Side-chain replacements in an antibody Fv designed against a Micrococcales protein

The target was an iron-sulfur cluster biosynthesis protein from Micrococcales, or possibly one domain of it.

Target sequence: MLTVTENARTAVGTLAEQAGVPAEGGLRIAQSADQPGNFELALVPAPQPEDQVVDEQGQTHVFVDSEAAIALATLELDAQPSTEGPGFVLSPQHD

Starting Fv, with the heavy and light chains each numbered sequentially: VH: QVQLQESGPGLVQPSQSLSITCTVSGFSLTDYNVHWVRQSPGKGLEWLGVIWRFGILEYNAAFISRLSISKDNSKSQVFFKMNSLQTNDTAIYFCVRTERGDRYLAYWGQGTLVTVSA VL: DVLMTQTPLSLPVSLGDQASISCRSSQTLQTKNGNSYLEWYLQKPGQSPKLLIYKASNRFSGVPDRFSGSGSGTDFTLKISRVEAADLGVYYCFQRTKFTSTFGGGTKLEIK

In silico complex, binder last:
Amino acid sequence: MLTVTENARTAVGTLAEQAGVPAEGGLRIAQSADQPGNFELALVPAPQPEDQVVDEQGQTHVFVDSEAAIALATLELDAQPSTEGPGFVLSPQHD
Amino acid sequence: QVQLQESGPGLVQPSQSLSITCTVSGFSLTDYNVHWVRQSPGKGLEWLGVIWRFGILEYNAAFISRLSISKDNSKSQVFFKMNSLQTNDTAIYFCVRTERGDRYLAYWGQGTLVTVSA
Amino acid sequence: DVLMTQTPLSLPVSLGDQASISCRSSQTLQTKNGNSYLEWYLQKPGQSPKLLIYKASNRFSGVPDRFSGSGSGTDFTLKISRVEAADLGVYYCFQRTKFTSTFGGGTKLEIK
């Protein structure tokens, strides 16, 4: 299952608030249709029916498209600050 | 010298897909978000979505099932694709850049007219 | 989605008149920090829209001070103190407080 760092959780919450995304919404991760092997990150008002919900605790939601869930299962979503807002990074999980 | 220019197909038949390229100059796509807006006789101005400088997307909820936005930072191009067009998708389509640090729609392209007709 | 209702749909004026345009939202546009992310745009014939006002009351750079925005919550007003020929066109309000961002239906400012 995709893991989400505290930095990423905070960043998603900030972006969702700035975009006016409702409380049941969050960040959705799906495979890119145009560039196989890449992922698209989108702010959404609600999950799709078949989405995997990652990290339901607190005020922040991350959703994973059902087709992307397998590819993301060994990855971690992190965020790093920058002058113009957080940058998201997907990295291999470490045990 | 901020410029955005849309290039689209002009005429599209119903049920087909629309592809528009927004070519930008005077700024880097790694630094700014780019929005898409359309204008039609029936609905006026409609906000369609945005691609953030880091690639994060927001789509108008009414279009999320058929709209895809992407970009190529190295080519200074933003791509707009919309599937399953109908006649009421006839509109002028704009790409729009915000100011840095704010999200208001400051710099608009000239727009490209797309007509959906059998 | 937040419905943005503009009144009037058409506003005929004489040059030099004061004009007032209303925008009402179906939900409050005020955020926790007190800002209302409500914008006003002018579209002249054959041109792209141009930003006039942001955050309900702030004039964008280069916008004459005869344009003023006011309001909060659900009710917003754009006033033009002395209409000039360059002010004719269609005015749109736009909200960015609530997802999805939405425009009003427009108000055409035209000569009587």

All structures and effects below were computed with a structural model, so they are plausible predictions that no experiment has checked.

The first variant combined heavy F54L, heavy G55R and light R96G, and it was a poorer predicted binder than the starting design, which served as the template. In CDR-H2, heavy F54 had rested against the target's G85, P86 and G87, while heavy G55 had grazed the target's L41. Light R96, in CDR-L3, had only brushed the target's Q18. The model could not place the variant reliably, so its new contacts were unknown. A lost ring, a crowded glycine site or a loosened loop could each have been responsible.

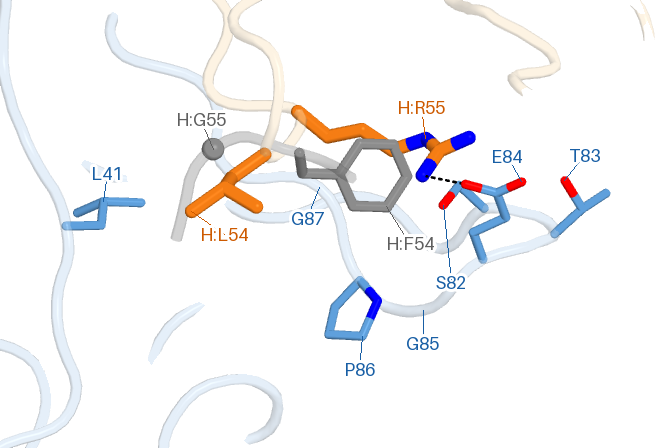
Heavy F54L and G55R near the target's L41 and S82 to G87, with old side chains in gray, new ones in orange and target residues in blue. These views use one predicted model apiece and draw its polar contacts as dashes; a bond that most other predictions lack is treated as absent in the text.

Light F99N was predicted to be very harmful. In the template, this CDR-L3 residue formed a backbone-to-backbone hydrogen bond with the target's G20 and lay against G20, V21 and P45. With asparagine, no dependable binding arrangement emerged. Asparagine has the same backbone groups to offer, so the likelier problem was that a short, polar side chain covered the valine and proline poorly.

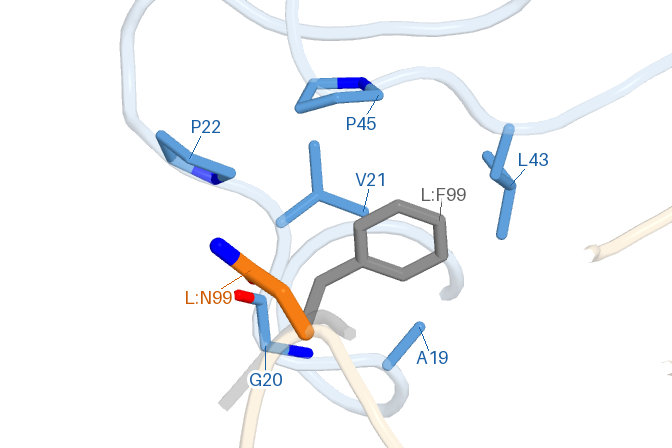
Light F99N beside the target's G20, V21, L43 and P45.

Heavy G101K, light K98I and light F99W together came out behind in the prediction. Heavy G101, in CDR-H3, had been at the fringe of the target's E84, and light K98 at the fringe of A19 and G20. Lysine might seem a natural partner for the glutamate, and tryptophan a more generous cover for V21 and P45, but both need extra room. The variant's position on the target was uncertain, and the three effects could not be separated.

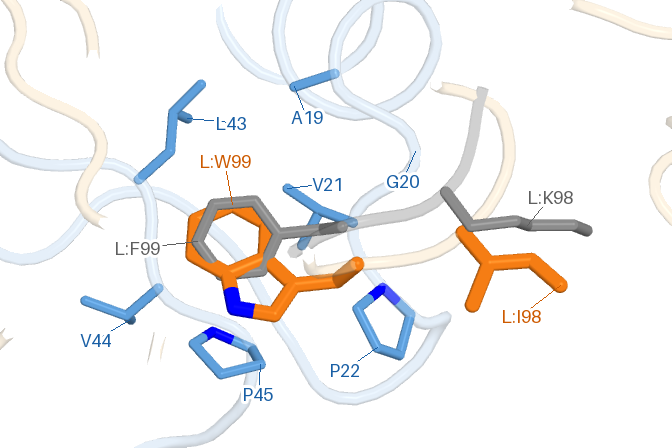
Light F99W and K98I near the target's A19 to P22 and L43 to P45.

Heavy G101Y, made alone, was predicted to diminish binding sharply. The glycine's slight contact with the target's E84 seemed too little to explain this, and the tyrosine variant had no trustworthy placement to inspect. Glycine takes up minimal space and allows backbone angles that other residues resist. CDR-H3 may have needed either property, which would also fit the setback in the variant with lysine here.

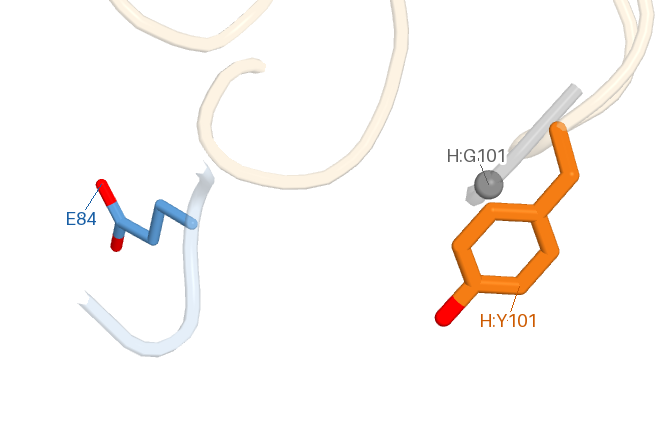
Heavy G101Y and the target's E84.

Heavy R103I gave a much poorer predicted binder. This CDR-H3 arginine had leaned on A19, in a helix of the target, and once it was replaced the model no longer settled on a complex. Isoleucine can make nonpolar contact with alanine, but it is shorter, branches next to the backbone and has no polar tip. Arginine's reach or its ability to donate hydrogen bonds may have been what mattered.

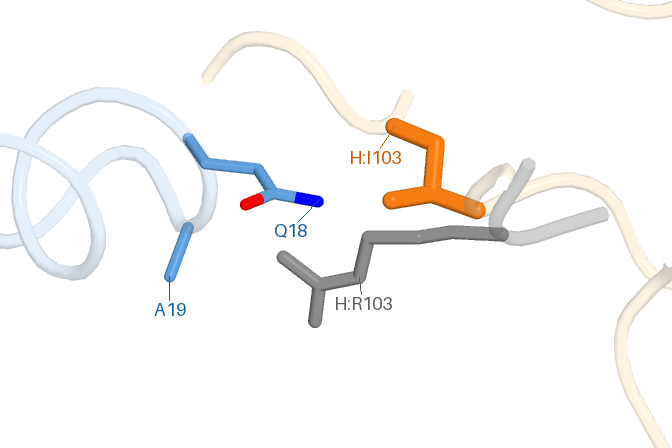
Heavy R103I beside the target's Q18 and A19.

The replacement heavy F54Y was predicted to be harmful. Tyrosine kept the ring that had lain along the target's G85, P86 and G87 and added only a hydroxyl, yet the variant could not be positioned with any certainty. Perhaps the longer side chain fitted badly so close to the target's backbone. Even a conservative replacement can disturb a modelled interface.

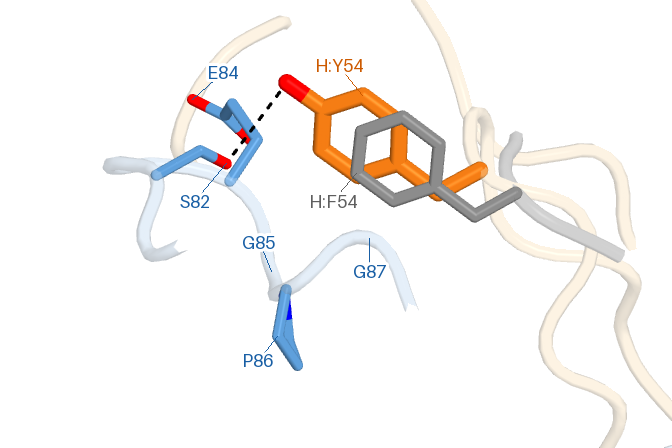
Heavy F54Y near the target's E84, G85, P86 and G87.

A variant carrying heavy G101Y, heavy R103Y and light T97V came out far behind in the prediction. It replaced the glycine near the target's E84, the arginine against A19, and a CDR-L3 threonine that skimmed A19 and G20. No reliable complex was obtained. Heavy G101Y had been very damaging by itself and could have accounted for the result, so little could be learned about its two companions.

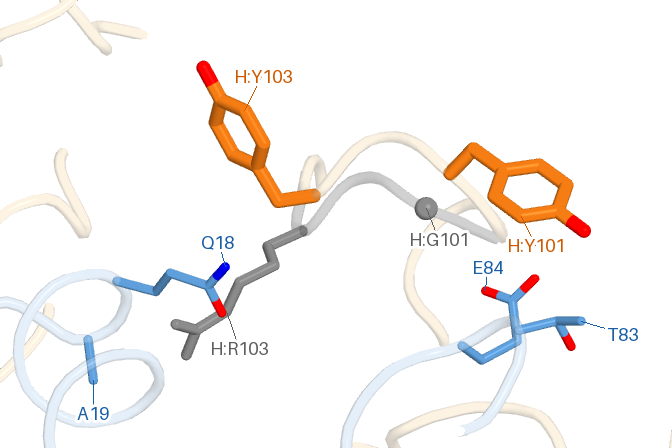
Heavy R103Y and G101Y near the target's Q18, A19, T83 and E84, with the variant laid onto the template's pose.

Heavy F54N was predicted to boost binding. The phenylalanine's contact with the target's G85, P86 and G87 gave way to a hydrogen bond from the asparagine to the backbone of P86. Nearby, heavy W52 gained contact with the target's L43. A glycine-rich stretch leaves its backbone accessible, and a small amide may have suited it better than the bulkier, more hydrophobic phenylalanine, tyrosine or leucine. This variant became the template.

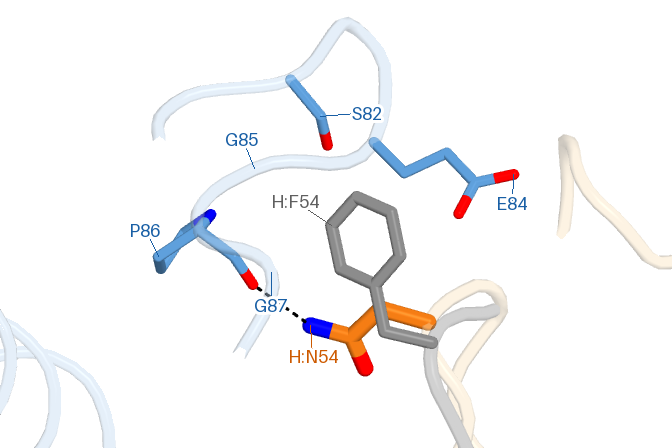
Heavy F54N beside the target's E84, G85, P86 and G87.

Heavy E58L, light R96S and light F99H were then introduced together, and the result was a much better predicted binder. Heavy L58 lay against the target's L43, as the glutamate had, but now two nonpolar side chains met there. Removing a negative charge may also have helped against an acidic target. Light H99 kept the backbone bond with G20 and the contacts with V21 and P45, and added a hydrogen bond to the backbone of L43, plausibly because histidine combines a flat ring with polar nitrogens. Neither arginine nor serine at light 96 had a persistent contact with the target.

Elsewhere, heavy W52 reached the target's A19, heavy Y59 formed a hydrogen bond with E40, and light K32 settled against E17. Heavy D31 was no longer close to the like-charged E84. The hydrogen bonds from heavy R53 to the backbone of E84 and from heavy N54 to that of P86 were lost, so the asparagine's bond was evidently dispensable in this setting. No single replacement could be credited with the gain, and all three were carried into the new template along with heavy N54.

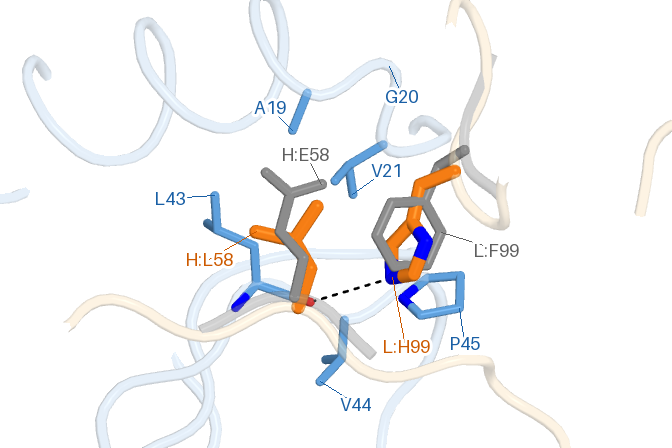
Light F99H and heavy E58L near the target's G20, V21, L43 and P45.

Light T97I was predicted to diminish binding greatly. The threonine had made only glancing contact with the target's A19 and G20, and the isoleucine variant had no well-defined place on the target. The contacts did not explain so large an effect. One possibility was that threonine's size or hydroxyl helped shape CDR-L3 and so position light H99.

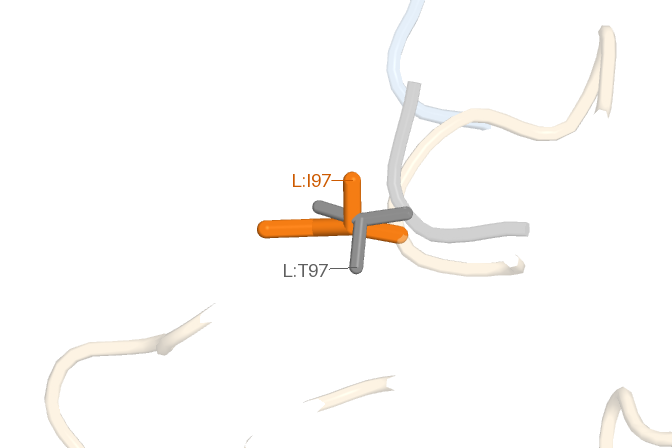
Light T97I, with the variant laid onto the template's pose and no target residue close enough to be drawn.

With heavy N33S, the design fell far behind in the prediction. This CDR-H1 asparagine had no lasting contact with the target, yet the model lost its certainty about the complex when serine took over. Again the contacts offered no explanation, although the asparagine may have supported neighboring loops from within the antibody.

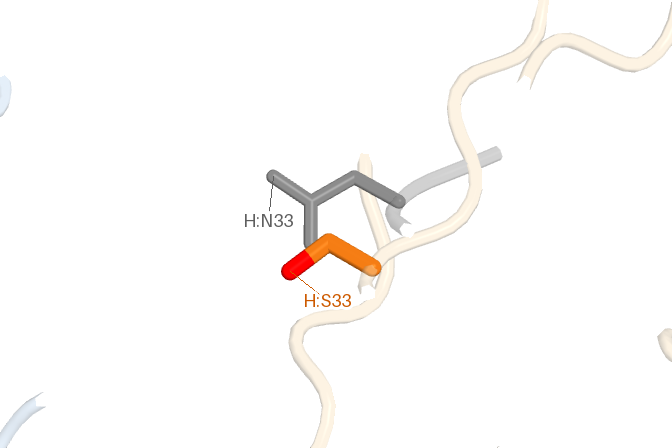
Heavy N33S, with no target residue close enough to be drawn.

The combination of light K32H, K98L and H99Y was predicted to be strongly harmful. Light K32, in CDR-L1, had lain against the target's E17 and formed a salt bridge with it, whereas the shorter, mostly neutral histidine hardly reached it. Light L98 stayed as marginal to A19 and G20 as the lysine had been. Light Y99 preserved the histidine's contacts, including the hydrogen bonds to G20 and L43, and also touched V44. Heavy Y59 lost its hydrogen bond to the target's E40. The missing salt bridge was a reasonable suspect, though no variant tested it alone.

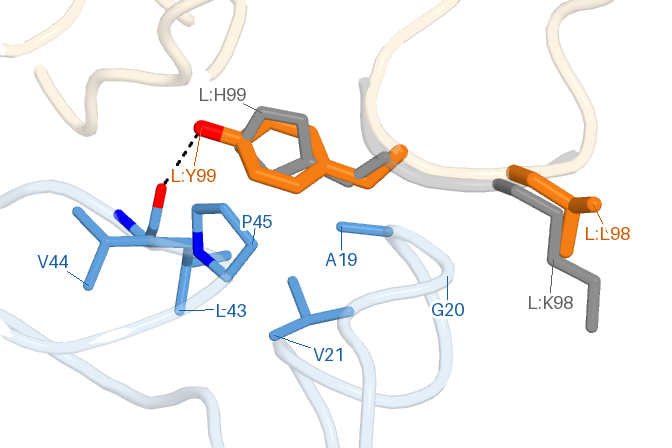
Light H99Y and K98L near the target's A19, G20, V21 and L43 to P45.

Light H99L made for a poorer predicted binder. Leucine retained the backbone bond with the target's G20 and the contacts with V21 and P45, and it picked up V44. Its side chain cannot form hydrogen bonds, however, and the one to the backbone of L43 disappeared. Because this was a single replacement, it suggested that the polar contact was worth more here than additional nonpolar contact.

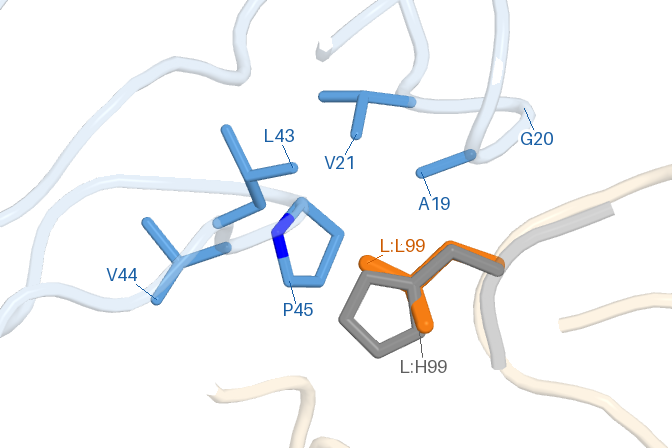
Light H99L beside the target's V21, L43, V44 and P45.

Heavy L57F, heavy R103H and light K98R jointly came out well behind in the prediction, by a large margin. Heavy L57 had run along a target strand, with its backbone hydrogen-bonded to L41 and L43 and its side chain against E40 and A42. In this template, heavy R103 donated a hydrogen bond to the backbone of the target's Q18, while light K98 remained peripheral. The variant could not be placed dependably. A ring at heavy 57 might have disturbed the strand pairing, or histidine might have fallen short of Q18.

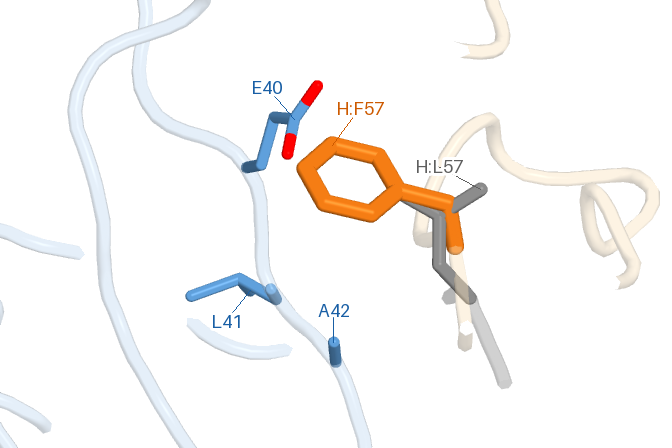
Heavy L57F against the target's E40, L41 and A42, with the variant laid onto the template's pose.

On its own, heavy R103Y was predicted to be highly harmful. It removed the arginine that bonded to the backbone of the target's Q18, and no convincing complex remained. Every variant with isoleucine, histidine or tyrosine here had fared much worse than its template. A long, flexible, positive side chain probably suited this end of the helix, where backbone carbonyls tend to be exposed.

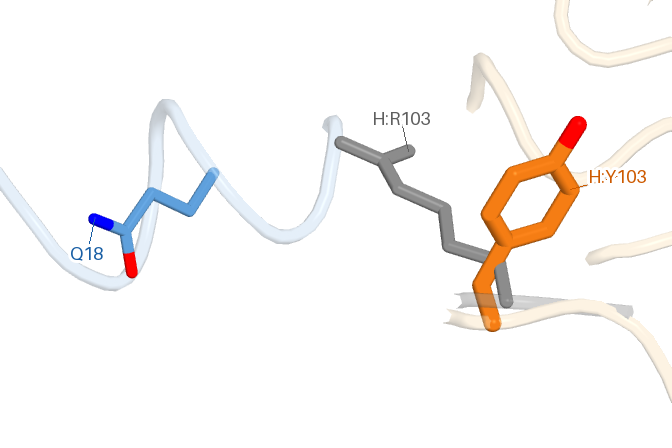
Heavy R103Y and the target's Q18, with the variant laid onto the template's pose.

Light H99W yielded a far poorer predicted binder. Histidine had fitted against the target's V21 and P45 while bonding to the backbones of G20 and L43, but with tryptophan the binding arrangement became unreliable. Tryptophan also has a ring nitrogen that can donate a hydrogen bond, so its bulk or the position of that nitrogen was the likely difficulty.

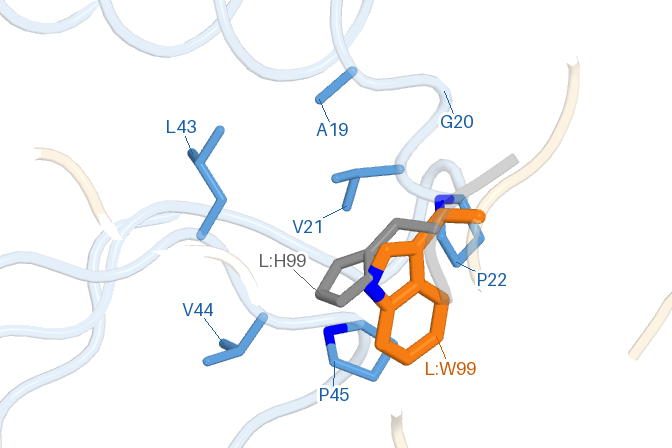
Light H99W near the target's G20, V21, L43 and P45.

The best design overall therefore carried heavy F54N, heavy E58L, light R96S and light F99H. It was a far better predicted binder than the starting design, and its interface was modelled with confidence.

Final Fv: VH: QVQLQESGPGLVQPSQSLSITCTVSGFSLTDYNVHWVRQSPGKGLEWLGVIWRNGILLYNAAFISRLSISKDNSKSQVFFKMNSLQTNDTAIYFCVRTERGDRYLAYWGQGTLVTVSA VL: DVLMTQTPLSLPVSLGDQASISCRSSQTLQTKNGNSYLEWYLQKPGQSPKLLIYKASNRFSGVPDRFSGSGSGTDFTLKISRVEAADLGVYYCFQSTKHTSTFGGGTKLEIK

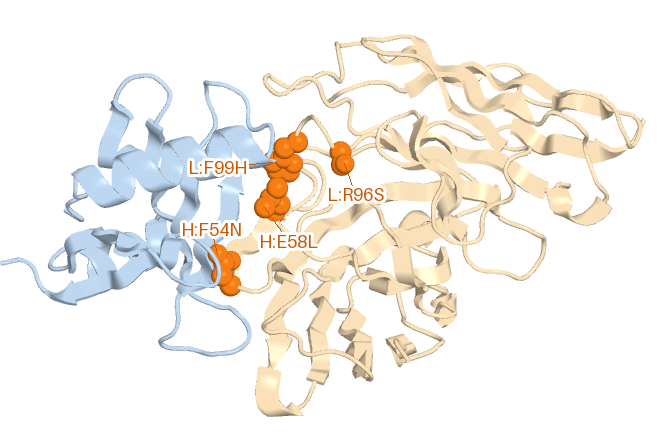
The whole final complex, with the target in pale blue, the binder in pale orange and side chains that differ from the start as orange spheres.

Taken together, the predictions favored a binder that pairs with the target's strand from E40 to V44 and covers its nonpolar surroundings. Heavy L57 supplied the backbone pairing. Heavy W52, I56 and L58 gathered around the target's L43, with W52 also reaching L15 and A19, and I56 reaching F88. Polar side chains lined the edges, where heavy Y59 and S68 bonded to E40, heavy S70 to D34 and heavy R53 to the backbone of T83. Most of these positions were never varied, so their roles rested on the modelled structure alone.

Among the positions that were varied, the predictions favored a compact ring able to donate a hydrogen bond at light 99, arginine at heavy 103 for the backbone of the target's Q18, and a small amide at heavy 54. Leucine at heavy 58, serine at light 96 and the lysine at light 32 facing the target's E17 were supported only by combined replacements. The predictions argued against tryptophan, asparagine or leucine at light 99, bulky residues at heavy 54 or in place of heavy G101, and the replacements tried at heavy N33 and light T97, which appeared to matter despite having little or no contact with the target.